# Fitting a minibinder to ribosomal protein bS6

How does a small helical protein grip a surface that is both greasy and charged? This site on the small ribosomal subunit protein bS6, from Actinomycetota, mixes methionines and aromatic rings with acidic and basic side chains. Covering nonpolar groups is generally favorable, but pulling charges away from water has a cost.

Target sequence: MGSREDRRRRKIDTYEVMLIVIPELDEEQVENTVGRFRTIIERTGGEVGDQNNWGRRKLAYEIDHRTDGFYFVMEFTAGERTLVELKRILRVSDDVLRHMVVKLPENYAAKTLSEEATAEVAG

Starting minibinder, 66 residues: SEEDFYEMLKEIAREAREEAPGDPGEAFRVALAEVLRRSPRPYSPEELREIRIALLFAIAEAEHLQ

Here is the predicted structure of the unmutated complex.
């Protein structure tokens, strides 16, 4: 249990980033774009977890003359340096229509999964 | 009622945005807590992932043009 104090000292938290990528790109170009953000997270000391490709979807409203885009969500762990660099690059990336980075509570996943896993895992 | 569930998520996200203006991370956490509170039974890990993603989308969309 000594690793809890080490984690707190490094200030590593779990985040999710949502991306909407411009619809003019093909699948390879979208993967390259997302891959850049993955690389930034890893090179600055973070770690990418689950990735979810929602594909091309209609927007709730027109953004920058587009009515659809590619939706991606990535879960990752990171410290402050990773967040600063990721947010900076996201803001200047012409291929990204929208992004949002949110912090998950430190014990959210463990608490929620623990309660639901003991109730019904294959439910 | 999949449409009803999705509309509930959007409404919860909108209310959370009003409770935490300018702080989308807090709005996300408030909305997620409310969805979990309303649930009559536990969600599977996959359902929870879909809920988190739907709330992210709803909050991000509200931020742009509200």
């Amino acid at each position: 249990m000594g690793s809890r104090e080490d984690r707190r000292r490094r200030k590593i938290d779990t985040y999710e980033v949502m991306l909407i990528v411009i619809p003019e790109l093909d699948e390879e170009q979208v993967e390259n774009t997302v891959g850049r953000f993955r690389t930034i997270i890893e090179r600055t000391g973070g770690e990418v977890g689950d990735q979810n490709n929602w594909g091309r979807r209609k927007l709730a409203y027109e953004i920058d003359h587009r009515t659809d885009g590619f939706y991606f969500v990535m879960e990752f762990t990171a410290g402050e340096r990773t967040l600063v660099e990721l947010k900076r690059i996201l803001r200047v990336s012409d291929d990204v229509l929208r992004h949002m980075v949110v912090k998950l509570p430190e014990n959210y996943a463990a608490k929620t999964l623990s309660e639901e896993a003991t109730a019904e895992v294959a439910g | 009622s999949e449409e009803d569930f999705y509309e509930m998520l959007k409404e919860i996200a909108r209310e959370a945005r009003e409770e935490a203006p300018g702080d989308p991370g807090e709005a996300f956490r408030v909305a997620l807590a409310e969805v979990l509170r309303r649930s009559p039974r536990p969600y599977s890990p996959e359902e929870l992932r879909e809920i988190r993603i739907a709330l992210l989308f709803a909050i991000a969309e509200a931020e742009h043009l509200q």

All structures and binding effects here are computed estimates that await experimental testing. Each variant edits the best binder so far, called the template.

## L65Q

Could L65Q give the binder a tighter hold on the target? Yes, a tighter hold is predicted. The leucine, on helix 3, only grazes target Y61, and glutamine makes no lasting contact. A polar residue may suit this exposed end better, and binder E63 gains a salt bridge to target R98. The edit is kept.

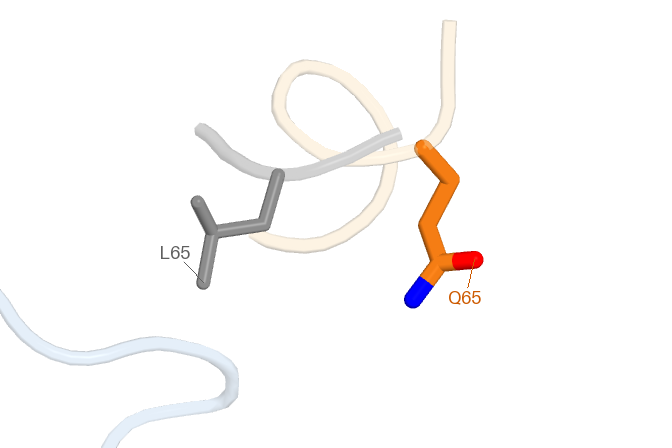
L65Q, with the old binder laid onto the new pose, the old side chain gray and the new one orange; target residues, blue elsewhere, are too distant to draw. Throughout, dashed lines are the polar contacts of just the one model drawn; the text follows the consensus of the predictions, so the two can differ.

## L32D, R52E and E63K

Would L32D, R52E and E63K together be a gain or a loss for binding? A large predicted loss, with no reliable pose. In the template, L32 rests against target P105 and Y108, R52 pairs with target E16 and E75, and E63 pairs with target R98. Charging a nonpolar contact and reversing paired charges could each hurt, but their effects cannot be separated.

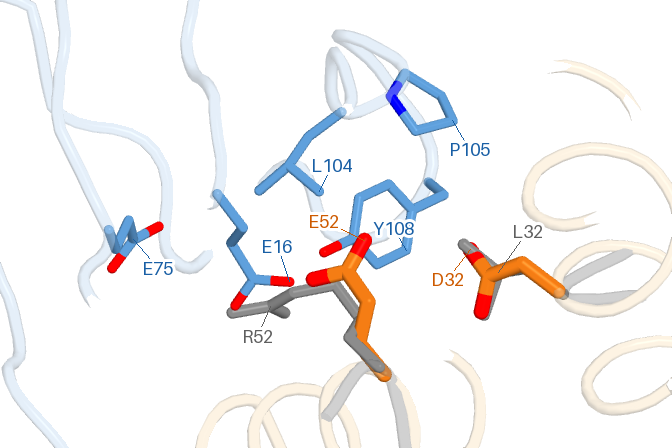
R52E and L32D laid onto the earlier pose, with target E16, E75, L104, P105 and Y108.

## K10I

Would K10I make a stronger or a weaker candidate? Weaker, the prediction suggests. Neither residue at this helix 1 position holds a target contact, so the interface offers no explanation.

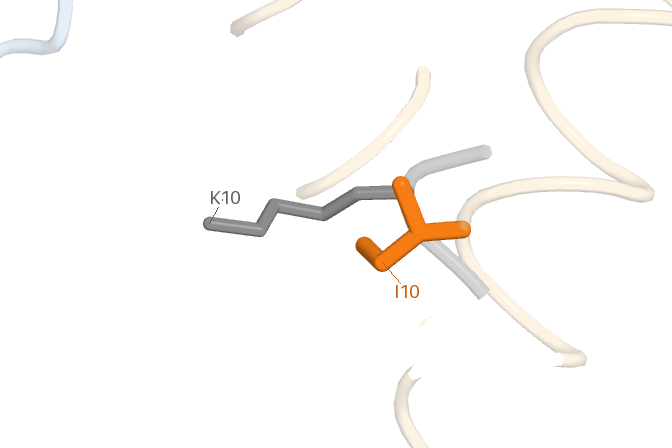
K10I, with no target residue near enough to draw.

## F57Y

Is F57Y predicted to improve on the template? No, the two are roughly equal. On helix 3, tyrosine adds hydrogen bonds to the backbone of target L19 and F72 and reaches I20, but gives up target W54 and R57 as the pose shifts. The trades appear to cancel, and the template keeps phenylalanine.

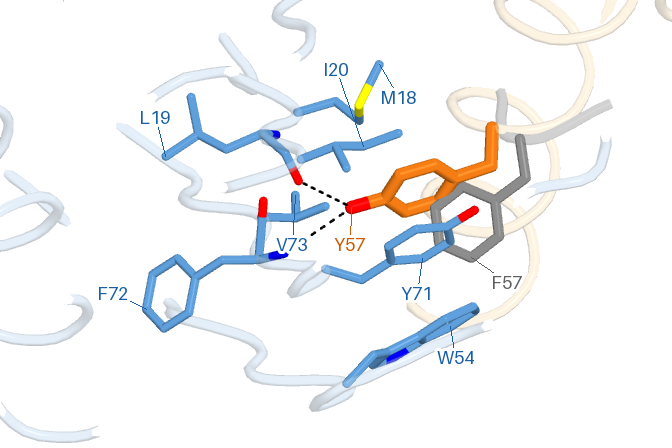
F57Y among target M18, L19, I20, W54, Y71, F72 and V73.

## V30A

Could V30A tighten the hold? Yes, the modelled hold is tighter. Neither side chain engages the target from this spot on helix 2, but binder R29 gains a hydrogen bond to the backbone of target K103, and binder I59 meets target M100. The smaller residue may let the helices settle differently. V30A joins the template.

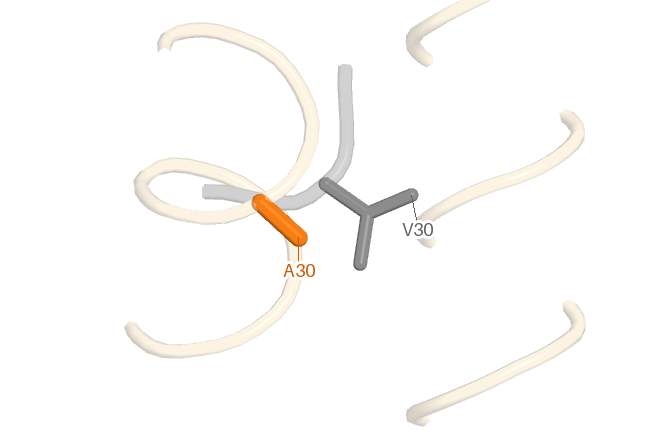
V30A, with no target residue within drawing range.

## R29K

Would R29K be a gain or a loss? A computed loss. The helix 2 arginine bonds to the backbone of target K103 and lies against K103 and P105, whereas lysine merely brushes P105. Both are positive, so arginine's reach and hydrogen-bonding head probably make the difference.

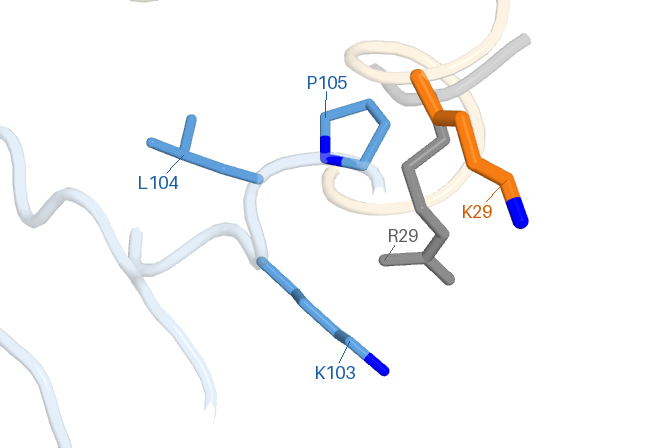
R29K beside target K103, L104 and P105.

## E63M

Is the E63M variant a stronger or a weaker candidate? Much weaker, by prediction, and it finds no dependable pose. In this template the helix 3 glutamate only skims target M100, which does not explain so large an effect. Its charge may matter near target R98, its earlier partner.

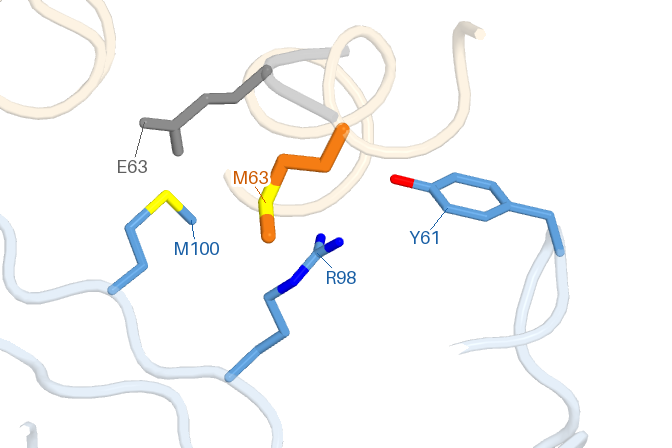
E63M with target Y61, R98 and M100.

## I53F

Is I53F expected to be an improvement? No, a long step backward. On helix 3, phenylalanine touches target N52, W54 and V73, just as isoleucine does, while binder I59 loses target M100. In this pose the ring seems to add bulk without finding new partners.

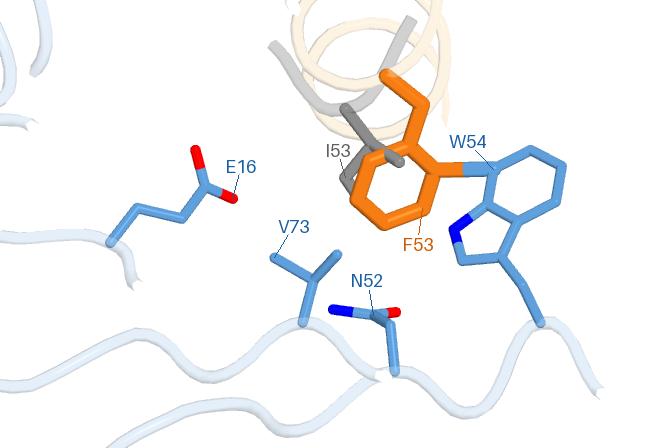
I53F near target E16, N52, W54 and V73.

## L56K, F57L and Q65N

Could L56K, F57L and Q65N, all on helix 3, give a tighter hold? No, the predicted hold is far looser, with no trustworthy pose. Binder L56 normally covers target E16, M100 and V102, while binder F57 sits among target M18, W54, R57, Y71 and V73. Binder Q65 has no steady partner. Burying a charge and removing a ring are plausible causes, though neither is isolated.

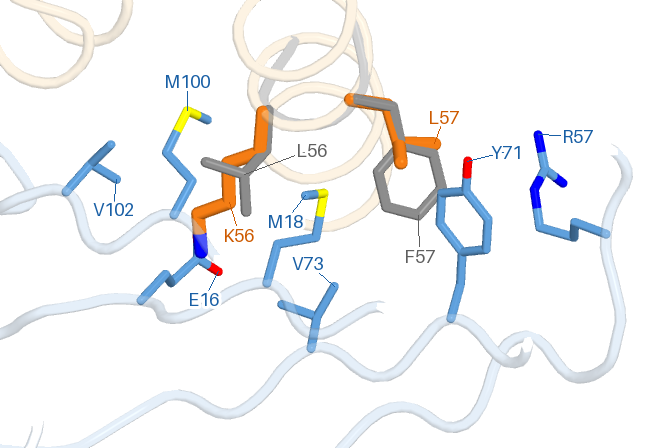
F57L and L56K laid onto the earlier pose, with target E16, M18, R57, Y71, V73, M100 and V102.

## G25S, R52K and A60M

Would G25S, R52K and A60M add up to a gain or a loss? A predicted gain, and all three are carried forward.

On helix 2, glycine's faint touch on target V102 gives way to a serine hydrogen bond with the V101 backbone. On helix 3, lysine keeps arginine's links to target E16 and Y108, drops E75 and L104, and adds W54. Methionine reaches target A60, Y61 and R98, where alanine met M18 and M100. The pose shifts, bringing binder F28 onto those two target methionines. No single edit can claim the credit.

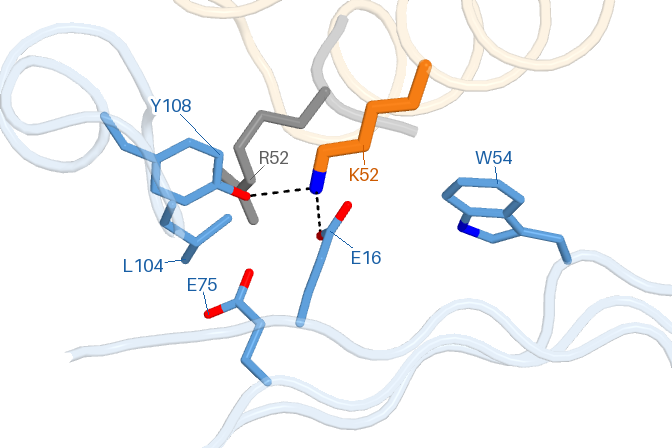
R52K with target E16, W54, E75, L104 and Y108.

## P45V, L48Y and E61D

Do P45V, L48Y and E61D make a stronger or a weaker candidate? Far weaker, as modelled. Along helix 3, valine loses proline's packing against target L113 and E115, tyrosine keeps target Y108 but swaps T112 for K111, and aspartate settles against target A60. The pose moves and binder F28 leaves target M18 and M100, which may be the larger cost.

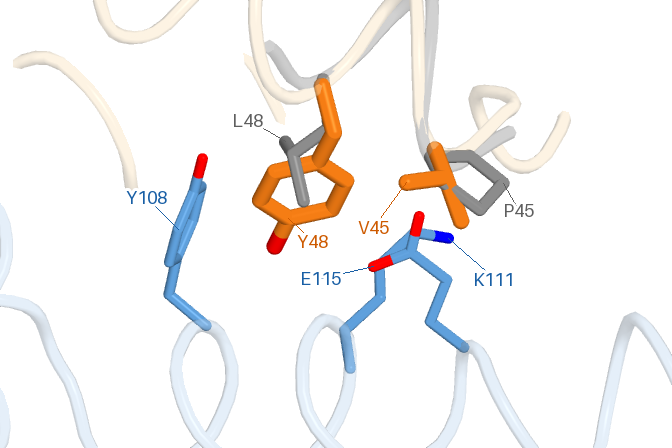
L48Y and P45V with target Y108, K111 and E115, the old binder laid onto the new pose.

## K52M

Is K52M predicted to beat the template? No, it falls far behind. Methionine lies against target L104 and Y108 but cannot make lysine's salt bridge to target E16 or its hydrogen bond to Y108. Binder F28 again slips off the target's methionines. A positive charge here appears to anchor the pose.

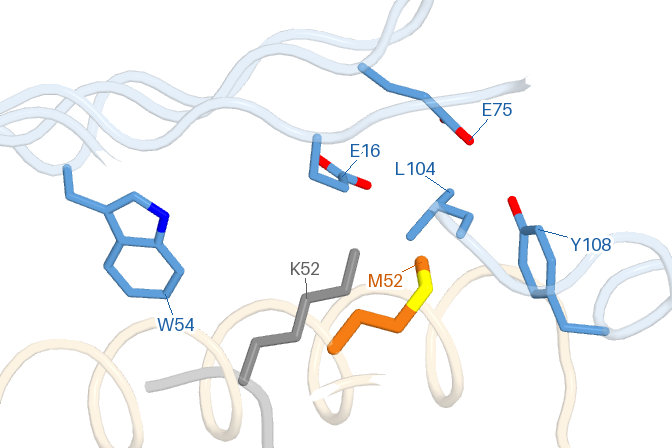
K52M beside target E16, W54, E75, L104 and Y108.

## I53F on the current template

Could I53F tighten the hold of this template? Yes, a tighter hold is computed. Isoleucine now contacts target W54 and R57, and phenylalanine keeps both while adding Y71. Binder M60 also gains target I20. The edit that fared badly before is now kept, probably because the shifted pose puts another aromatic partner within reach.

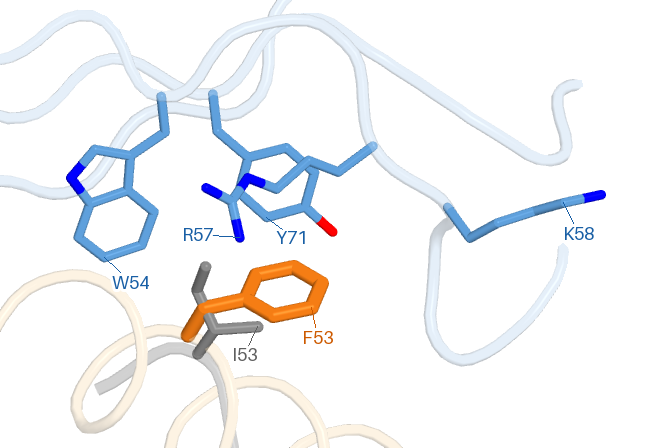
I53F with target W54, R57, K58 and Y71.

## S39Q

Would S39Q be a gain or a loss for binding? A loss is expected. The backbone of this loop serine bonds to target K111, while glutamine holds no contact. Binder L36 also loses its bond to K111, and binder P42 leaves target K111 and L113. Serine may support the loop shape these contacts need.

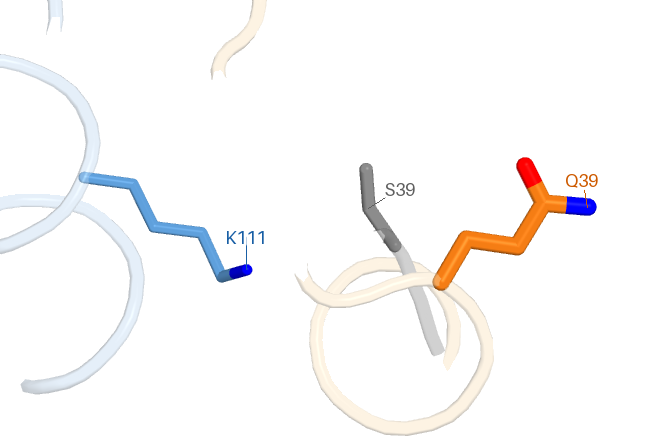
S39Q next to target K111.

## R49W

Would R49W be a stronger or a weaker candidate? Much weaker, according to the prediction. Both side chains lean on target W54 from helix 3, and tryptophan removes a repulsion with target R57. However, R57 loses its salt bridge with binder E50 and its contact with binder F53. The bulky ring seems to disturb its neighbors, despite new packing elsewhere.

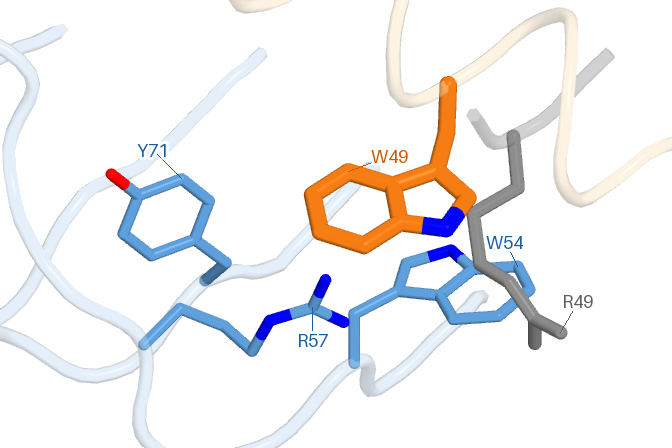
R49W with target W54, R57 and Y71.

## H64F

Is H64F a predicted improvement? No, a large step backward. Histidine, near the end of helix 3, rests on target Y61. Phenylalanine instead lies against target R98 and bonds to Y61 through its own backbone. Binder S25 changes partners and F28 leaves the target's methionines, suggesting that the effect spreads across the interface.

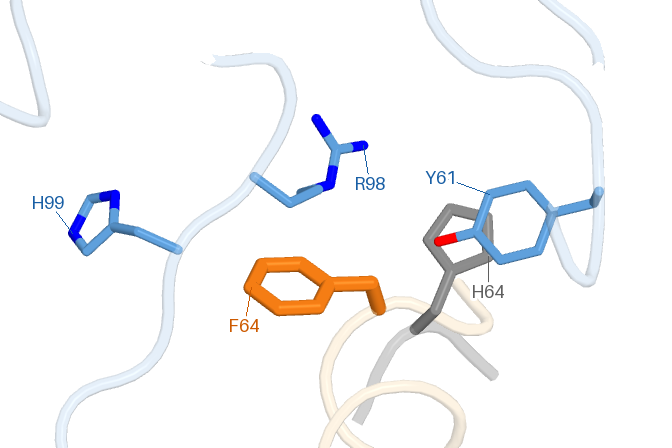
H64F with target Y61, R98 and H99, the old binder laid onto the new pose.

## F53N

Could F53N give a tighter hold? No, the modelled hold is much looser. Asparagine retains target W54 but loses R57 and Y71, and binder R29 loses its bond to target K103. A small polar group apparently cannot replace the ring's broad surface.

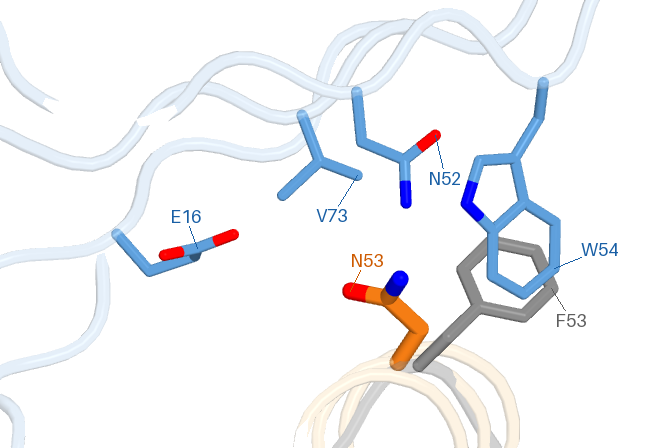
F53N with target E16, N52, W54 and V73, the old binder laid onto the new pose.

## What bS6 wants from a binder

The best design carries G25S, V30A, R52K, I53F, A60M and L65Q. It is predicted to bind far better than the start, with a confidently modelled interface.

Final sequence: SEEDFYEMLKEIAREAREEAPGDPSEAFRAALAEVLRRSPRPYSPEELREIKFALLFAIMEAEHQQ

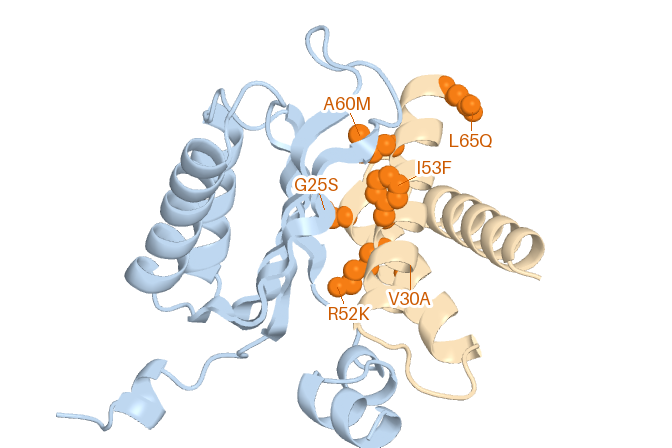
The final complex, with the target pale blue, the binder pale orange and side chains that differ from the start as orange spheres.

The predictions favor a nonpolar center, with binder F28, L56 and M60 covering target M18, I20, Y71, M100 and V102, flanked by binder L32, L36 and L48 around target Y108. Phenylalanine suits binder position 53 in the pose where it reaches target Y71, so its value depends on the other edits.

Around that center, they favor specific polar partners: a positive residue at binder position 52 facing target E16 and E75, glutamate at 63 near target R98, and serine at 25 and arginine at 29 bonding to the target's backbone. Binder S39 beside target K111 and binder H64 against target Y61 are worth keeping too.

They argue against removing or reversing the paired charges, placing tryptophan at binder position 49 or phenylalanine at 64, and, less certainly, putting charges in place of interface leucines. Edits that draw binder F28 off the target's methionines are also best avoided, even when new contacts appear elsewhere.